Scientist: The target is a SPOR domain-containing protein from Rhodobacterales: MQDVDPDTIPAGTRLVQLGAYDSPDVAKQEWDRLAARFGDYLAGKSRVIQLAESGGRNFYRLRAMGFADINDSRRFCSALVAERAECIPVSAK

The starting binder is a nanobody, numbered sequentially along its chain: QVQLQESGGGLVQAGGSLRLSCAGSGRFSDSFSIAWFRQAPGKEREFVSSIRIWSGTAVYRDSVKGRFTIARDNAANAVYLQMNSLKPEDTAVYYCAAEDAEDDEYYWGQGTQVTVSS

Backbone model:
Amino acid sequence: MQDVDPDTIPAGTRLVQLGAYDSPDVAKQEWDRLAARFGDYLAGKSRVIQLAESGGRNFYRLRAMGFADINDSRRFCSALVAERAECIPVSAK
Amino acid sequence: QVQLQESGGGLVQAGGSLRLSCAGSGRFSDSFSIAWFRQAPGKEREFVSSIRIWSGTAVYRDSVKGRFTIARDNAANAVYLQMNSLKPEDTAVYYCAAEDAEDDEYYWGQGTQVTVSS
């Protein structure tokens, strides 16, 4: 598993968002849980943990990188949502 | 930046129905969730329902489950809240809000008044 620094990701890169958490440690724990559950889908994807702020609160977005295009990220998210996991196709800013 | 416009509010008797609409100034992309909140006079704004644009997955406040239905209409670039079996307790200003997972900001509409008379 490779961590990617969100500041290095070119704008427009197709990602998926797997959740948002109060700390990076919780985000990492959730990645591990998802990897155990969805190993085939997460194999070869890079973990991206991105600090964000909304309403004066900091939080950490858990994202995955490694999608060729929007159809690829949508197929990935469709598989997770079908098994009742959170997934949102997003683009890097 | 997306601007949101609510419509469909009004006065209705208890047991009646209304359909609220939330239209966006730009197309709602896959990363959006659209939510309805409401605020009665002297009360805090409270969540009513939301929908994920890309998947259609909906969430409801417990007190409206079975009575309210949220749906998206991509052709009209709108989200609807169908409100059935209305009660006086549903009286409030209803706000449409948008969250974009690619953005750190929420976008809010102007609000539409719903009044349910006994």

Where do they meet?

Colleague: All structures and binding effects here are computed, not measured. The site includes the target's helical Arg74, Cys77, Ser78 and Val81, the stretch from Glu86 to Lys93, and the strand residues Ser54, Arg61 and Arg63.

Scientist: The binder's Asp104, in CDR3, forms a salt bridge with target Arg61, and its backbone hydrogen-bonds to Ser54. How would Asp104→Glu change engagement?

Colleague: It is predicted to weaken engagement, and the variant has no reliable pose. The charge is the same, so the extra length may fit poorly.

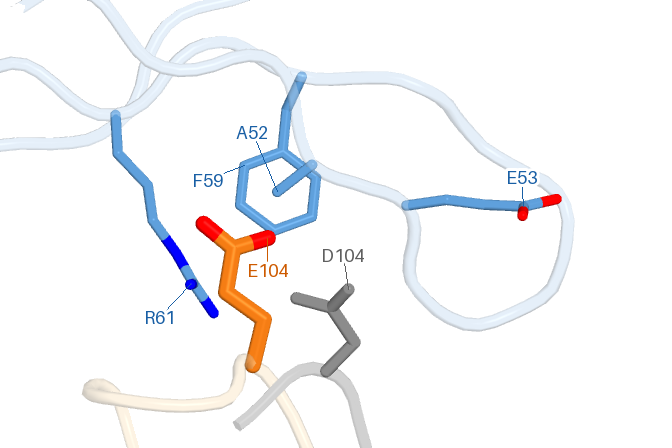
Asp104→Glu overlaid on the baseline pose near Phe59 and Arg61, with the old side chain gray, the new one orange and target residues blue. Throughout, dashed lines are the polar contacts of just the one model drawn; only those that persist from model to model count as bonds in the text.

Scientist: Glu102, also in CDR3, rests against target Val90 and Lys93 and hydrogen-bonds to Lys93 and the Ser91 backbone. Is binding worse or better with Glu102→Ile/Asp104→Asn?

Colleague: Worse, by prediction, with the placement uncertain. Isoleucine cannot make side-chain hydrogen bonds and asparagine cannot form a salt bridge, but their effects aren't separated here.

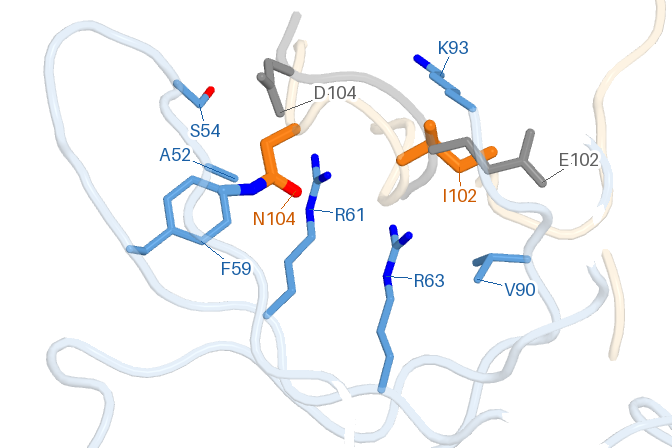
Glu102→Ile/Asp104→Asn, with target Ser54, Arg61, Val90 and Lys93.

Scientist: Asp30, in CDR1, forms a salt bridge with target Arg74. Would Asp30→Lys/Glu102→Gln strengthen the grip?

Colleague: No, the modelled grip is far weaker, and no clear pose emerges. Lysine facing Arg74 could turn attraction into repulsion, though the glutamine may contribute.

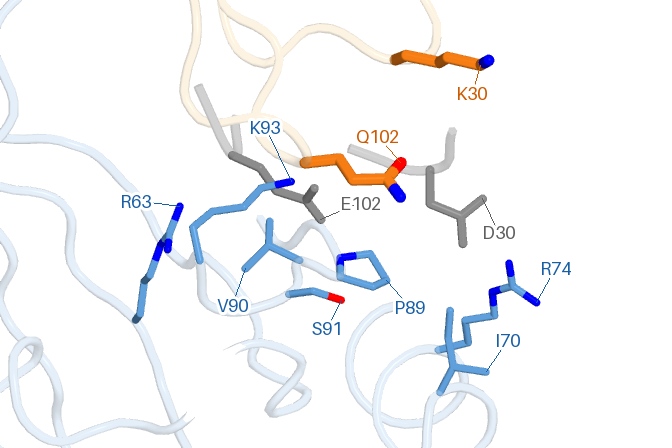
Asp30→Lys/Glu102→Gln, with target Arg74, Ser91 and Lys93.

Scientist: Ser31, next in CDR1, just grazes target Ile88, Pro89 and Val90. Is Ser31→Phe expected to increase affinity?

Colleague: No, a large decrease is expected, with no dependable pose. That patch is hydrophobic, but there may be no room for a ring.

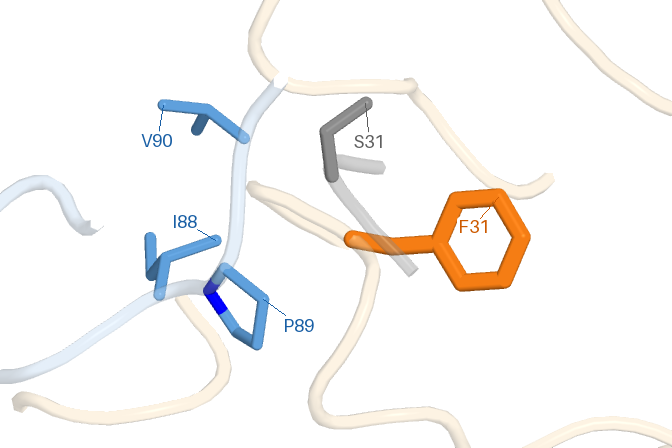
Ser31→Phe, with target Ile88, Pro89 and Val90.

Scientist: Trp54, in CDR2, lies against target Cys77, Ser78, Val81, Ile88 and Pro89 and hydrogen-bonds to the Cys87 backbone. How would Trp54→Phe/Glu102→Ser change engagement?

Colleague: It strengthens predicted engagement and becomes the baseline. Phe54 meets Arg74, Cys77, Ser78 and Pro89, without the Cys87 bond, while Ser102 keeps the bond to Ser91. Elsewhere, the binder's Asp30 now touches Pro89, Ser55 touches Val81 and Asp103 touches Lys93, though Ala101 loses its backbone bond to Arg61. Smaller side chains may let the loops settle differently, but neither replacement can take sole credit.

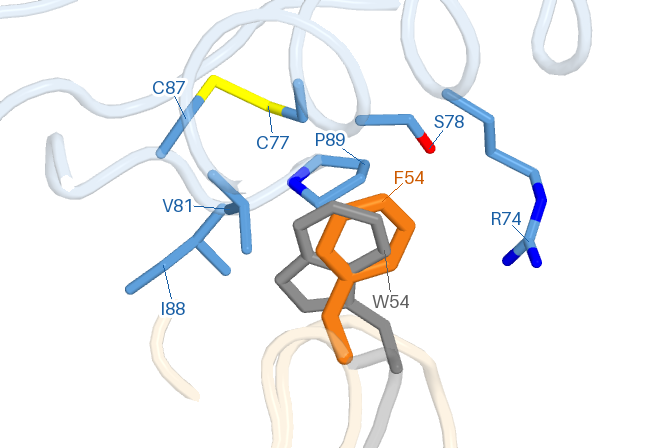
Trp54→Phe, with target Arg74, Cys77, Ser78, Val81 and Pro89.

Scientist: In this baseline, Asp104 still pairs with target Arg61. Is binding worse or better with Asp104→Asn alone?

Colleague: Better in the prediction, so it is carried forward. Asn104 hydrogen-bonds to Arg61 and nestles against Ser54. Given the glutamate result, a short polar side chain may matter more than charge. This also casts suspicion on Ile102 in the earlier pair, although the background differed.

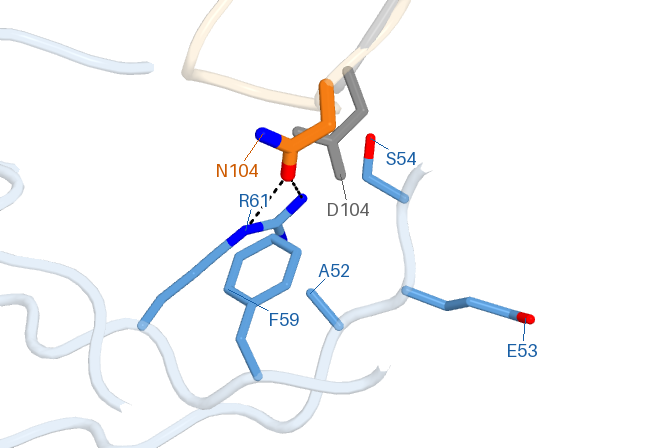
Asp104→Asn, with target Ser54, Phe59 and Arg61.

Scientist: The binder's Asp30 now contacts Arg74 and Pro89, and Phe54 sits between the target's helix and Pro89. Would Asp30→Gly/Phe54→Leu strengthen the grip?

Colleague: No, the computed grip is much weaker and the pose unresolved. A salt bridge and an aromatic ring disappear together, and either loss could matter.

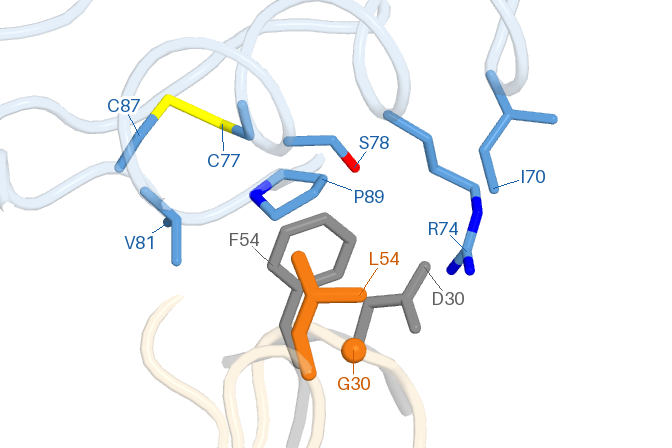
Asp30→Gly/Phe54→Leu overlaid on the baseline pose, with target Arg74, Cys77, Ser78 and Pro89.

Scientist: Ser55, in CDR2, touches target Val81. Is Ser55→Val expected to increase affinity?

Colleague: No, a decrease is expected. Valine still touches Val81, but the binder's Arg52 loses contact with Ile88. The branched side chain may nudge the loop aside.

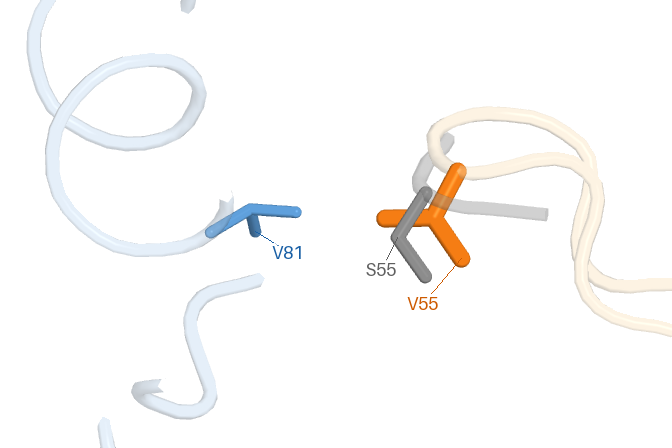
Ser55→Val, with target Val81.

Scientist: Ser102 hydrogen-bonds to the target's Ser91 backbone and, through its own backbone, to Arg63. With Ser55 still against Val81, how would Ser55→Pro/Ser102→Tyr change engagement?

Colleague: It greatly weakens predicted engagement, leaving the binder's position in doubt. Proline could distort CDR2, tyrosine could crowd CDR3, or both.

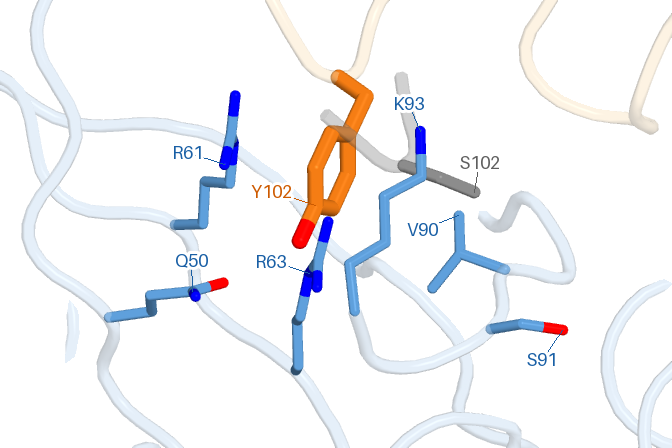
Ser102→Tyr, with target Arg63, Val90, Ser91 and Lys93.

Scientist: Back to Phe54, against target Arg74, Cys77, Ser78 and Pro89. Is binding worse or better with Phe54→Ile?

Colleague: Far worse, as modelled, with no trustworthy pose. Hydrophobicity alone seems insufficient. This surface probably suits a flat ring, which tryptophan and phenylalanine offer and isoleucine and leucine lack.

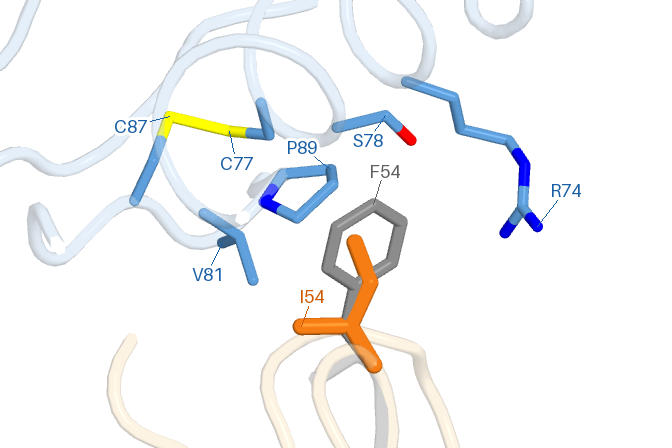
Phe54→Ile overlaid on the baseline pose, with target Arg74, Cys77, Ser78 and Pro89.

Scientist: Tyr106, in CDR3, has no lasting contact with the target. Would Tyr106→Lys strengthen the grip?

Colleague: Yes, it strengthens predicted binding and joins the baseline. Lys106 only brushes target Ser54, which hardly explains the gain. It might influence the shape of the acidic CDR3.

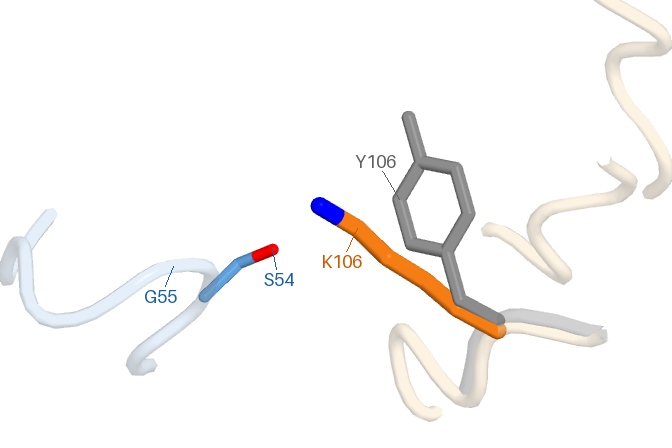
Tyr106→Lys, with target Ser54 and Gly55.

Scientist: Ala101, in CDR3, rests on target Ile88, and its backbone hydrogen-bonds to Arg63. Is Ala101→Phe expected to increase affinity?

Colleague: No, it is expected to fall. Both contacts survive, but the binder's Phe54 loses a contact it has in this baseline with Val81, and Asn104 no longer rests on Ser54. The added bulk may shift the whole binder.

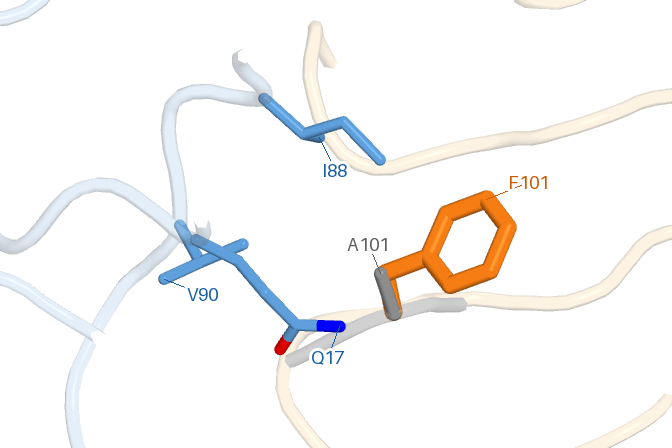
Ala101→Phe, with target Gln17, Ile88 and Val90.

Scientist: Phe32, in CDR1, makes no consistent target contact, while Asp103, in CDR3, leans on target Lys93. How would Phe32→Tyr/Asp103→Gly change engagement?

Colleague: Predicted engagement drops sharply, without a convincing pose. Glycine removes an acidic side chain beside Lys93 and may loosen the loop, while tyrosine's hydroxyl might disturb CDR1. The blame can't be assigned.

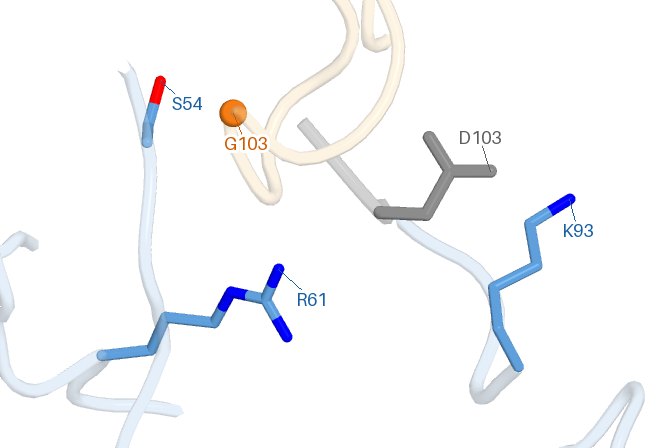
Asp103→Gly overlaid on the baseline pose, with target Ser54, Arg61 and Lys93.

Scientist: Ser55 remains beside target Val81. Is binding worse or better with Ser55→Leu?

Colleague: Worse, the prediction says. Leucine reaches Val81, but the binder's Phe54 pulls away from Ser78 and Val81, and Ala101 from Ile88. As with valine, a larger side chain seems to cost contacts elsewhere.

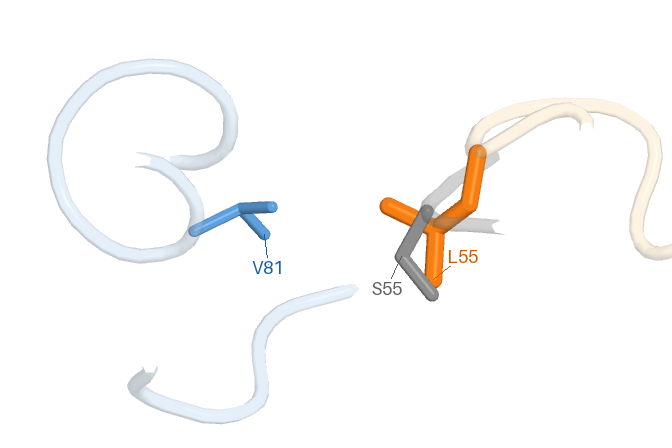
Ser55→Leu, with target Val81.

Scientist: Arg52, in CDR2, forms a salt bridge with target Glu86 and lies along Ile88. Would Arg52→Gly strengthen the grip?

Colleague: No, the modelled grip weakens greatly, and the pose is uncertain. Arginine probably matters for both its charged tip and its long stem, and glycine supplies neither.

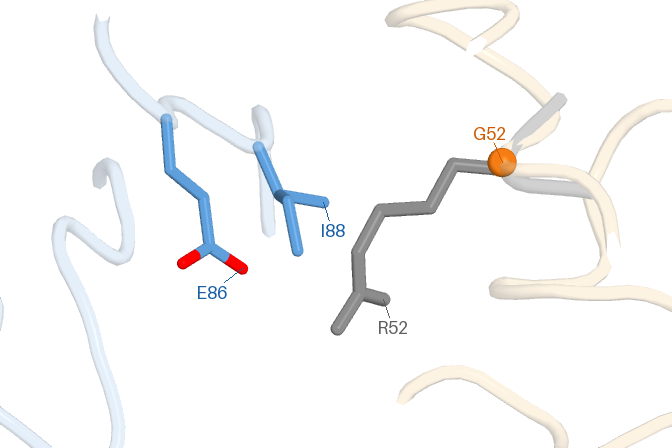
Arg52→Gly overlaid on the baseline pose, with target Glu86 and Ile88.

Scientist: The binder's Ser31 now sits against target Val90. Is Ser31→Asn expected to increase affinity?

Colleague: No, a large drop is expected. Asparagine only skims Ile88, Pro89 and Val90, and the binder's Asn104 loses its contact with Ser54. Even modest extra size may be too much.

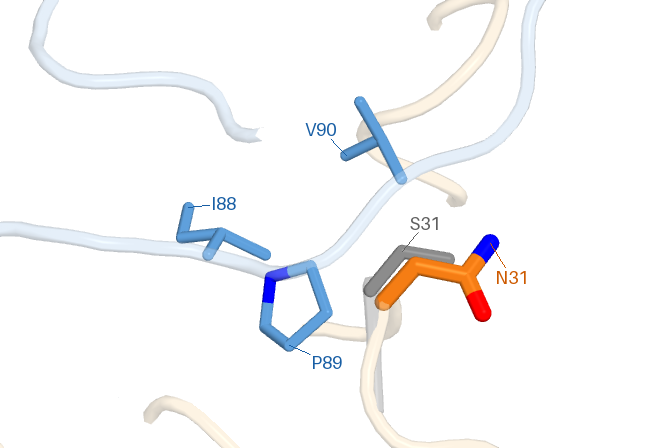
Ser31→Asn, with target Ile88, Pro89 and Val90.

Scientist: At that same spot against Val90, how would Ser31→Ala change engagement?

Colleague: Predicted engagement is much weaker, with no settled pose. Crowding can't explain this, since alanine is smaller. Position 31 may need both serine's size and its hydroxyl, though the contacts show no hydrogen bond from it to the target.

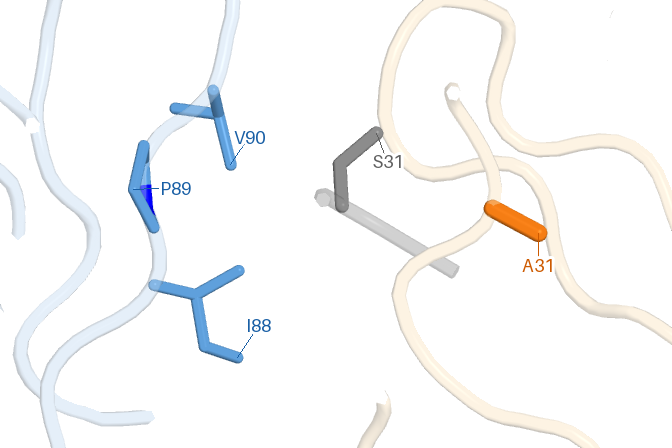
Ser31→Ala overlaid on the baseline pose, with target Ile88, Pro89 and Val90.

Scientist: Which design comes out best overall?

Colleague: The one carrying Trp54→Phe/Glu102→Ser/Asp104→Asn/Tyr106→Lys. It is predicted to bind far better than the start, with a confidently modelled interface: QVQLQESGGGLVQAGGSLRLSCAGSGRFSDSFSIAWFRQAPGKEREFVSSIRIFSGTAVYRDSVKGRFTIARDNAANAVYLQMNSLKPEDTAVYYCAAEDASDNEKYWGQGTQVTVSS

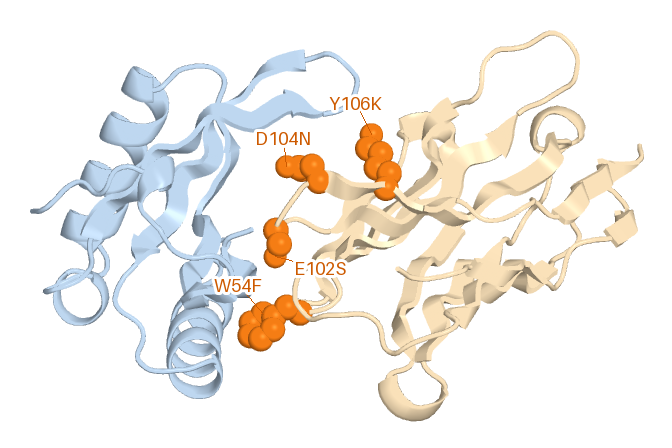
The final complex, with the target pale blue, the binder pale orange and side chains that differ from the start as orange spheres.

Scientist: So what does this target want from a binder?

Colleague: The predictions favor an aromatic ring at binder position 54, against the target's helix and Pro89, and arginine at 52, spanning Glu86 and Ile88. They favor small residues nearby: serine at 31 against Val90, serine at 55 against Val81 and alanine at 101 against Ile88. Asparagine at 104 suits Arg61 and Ser54, and lysine at 106 helps for unclear reasons. Aspartate at 30 facing Arg74, serine at 102 bonding to Ser91 and aspartate at 103 beside Lys93 also look worth keeping, though that evidence comes only from paired replacements.

They argue against adding bulk at 31, 55 or 101, even beside hydrophobic target residues, and against lengthening the side chain at 104. They also disfavor removing the ring at 54, the arginine at 52 or the hydroxyl at 31.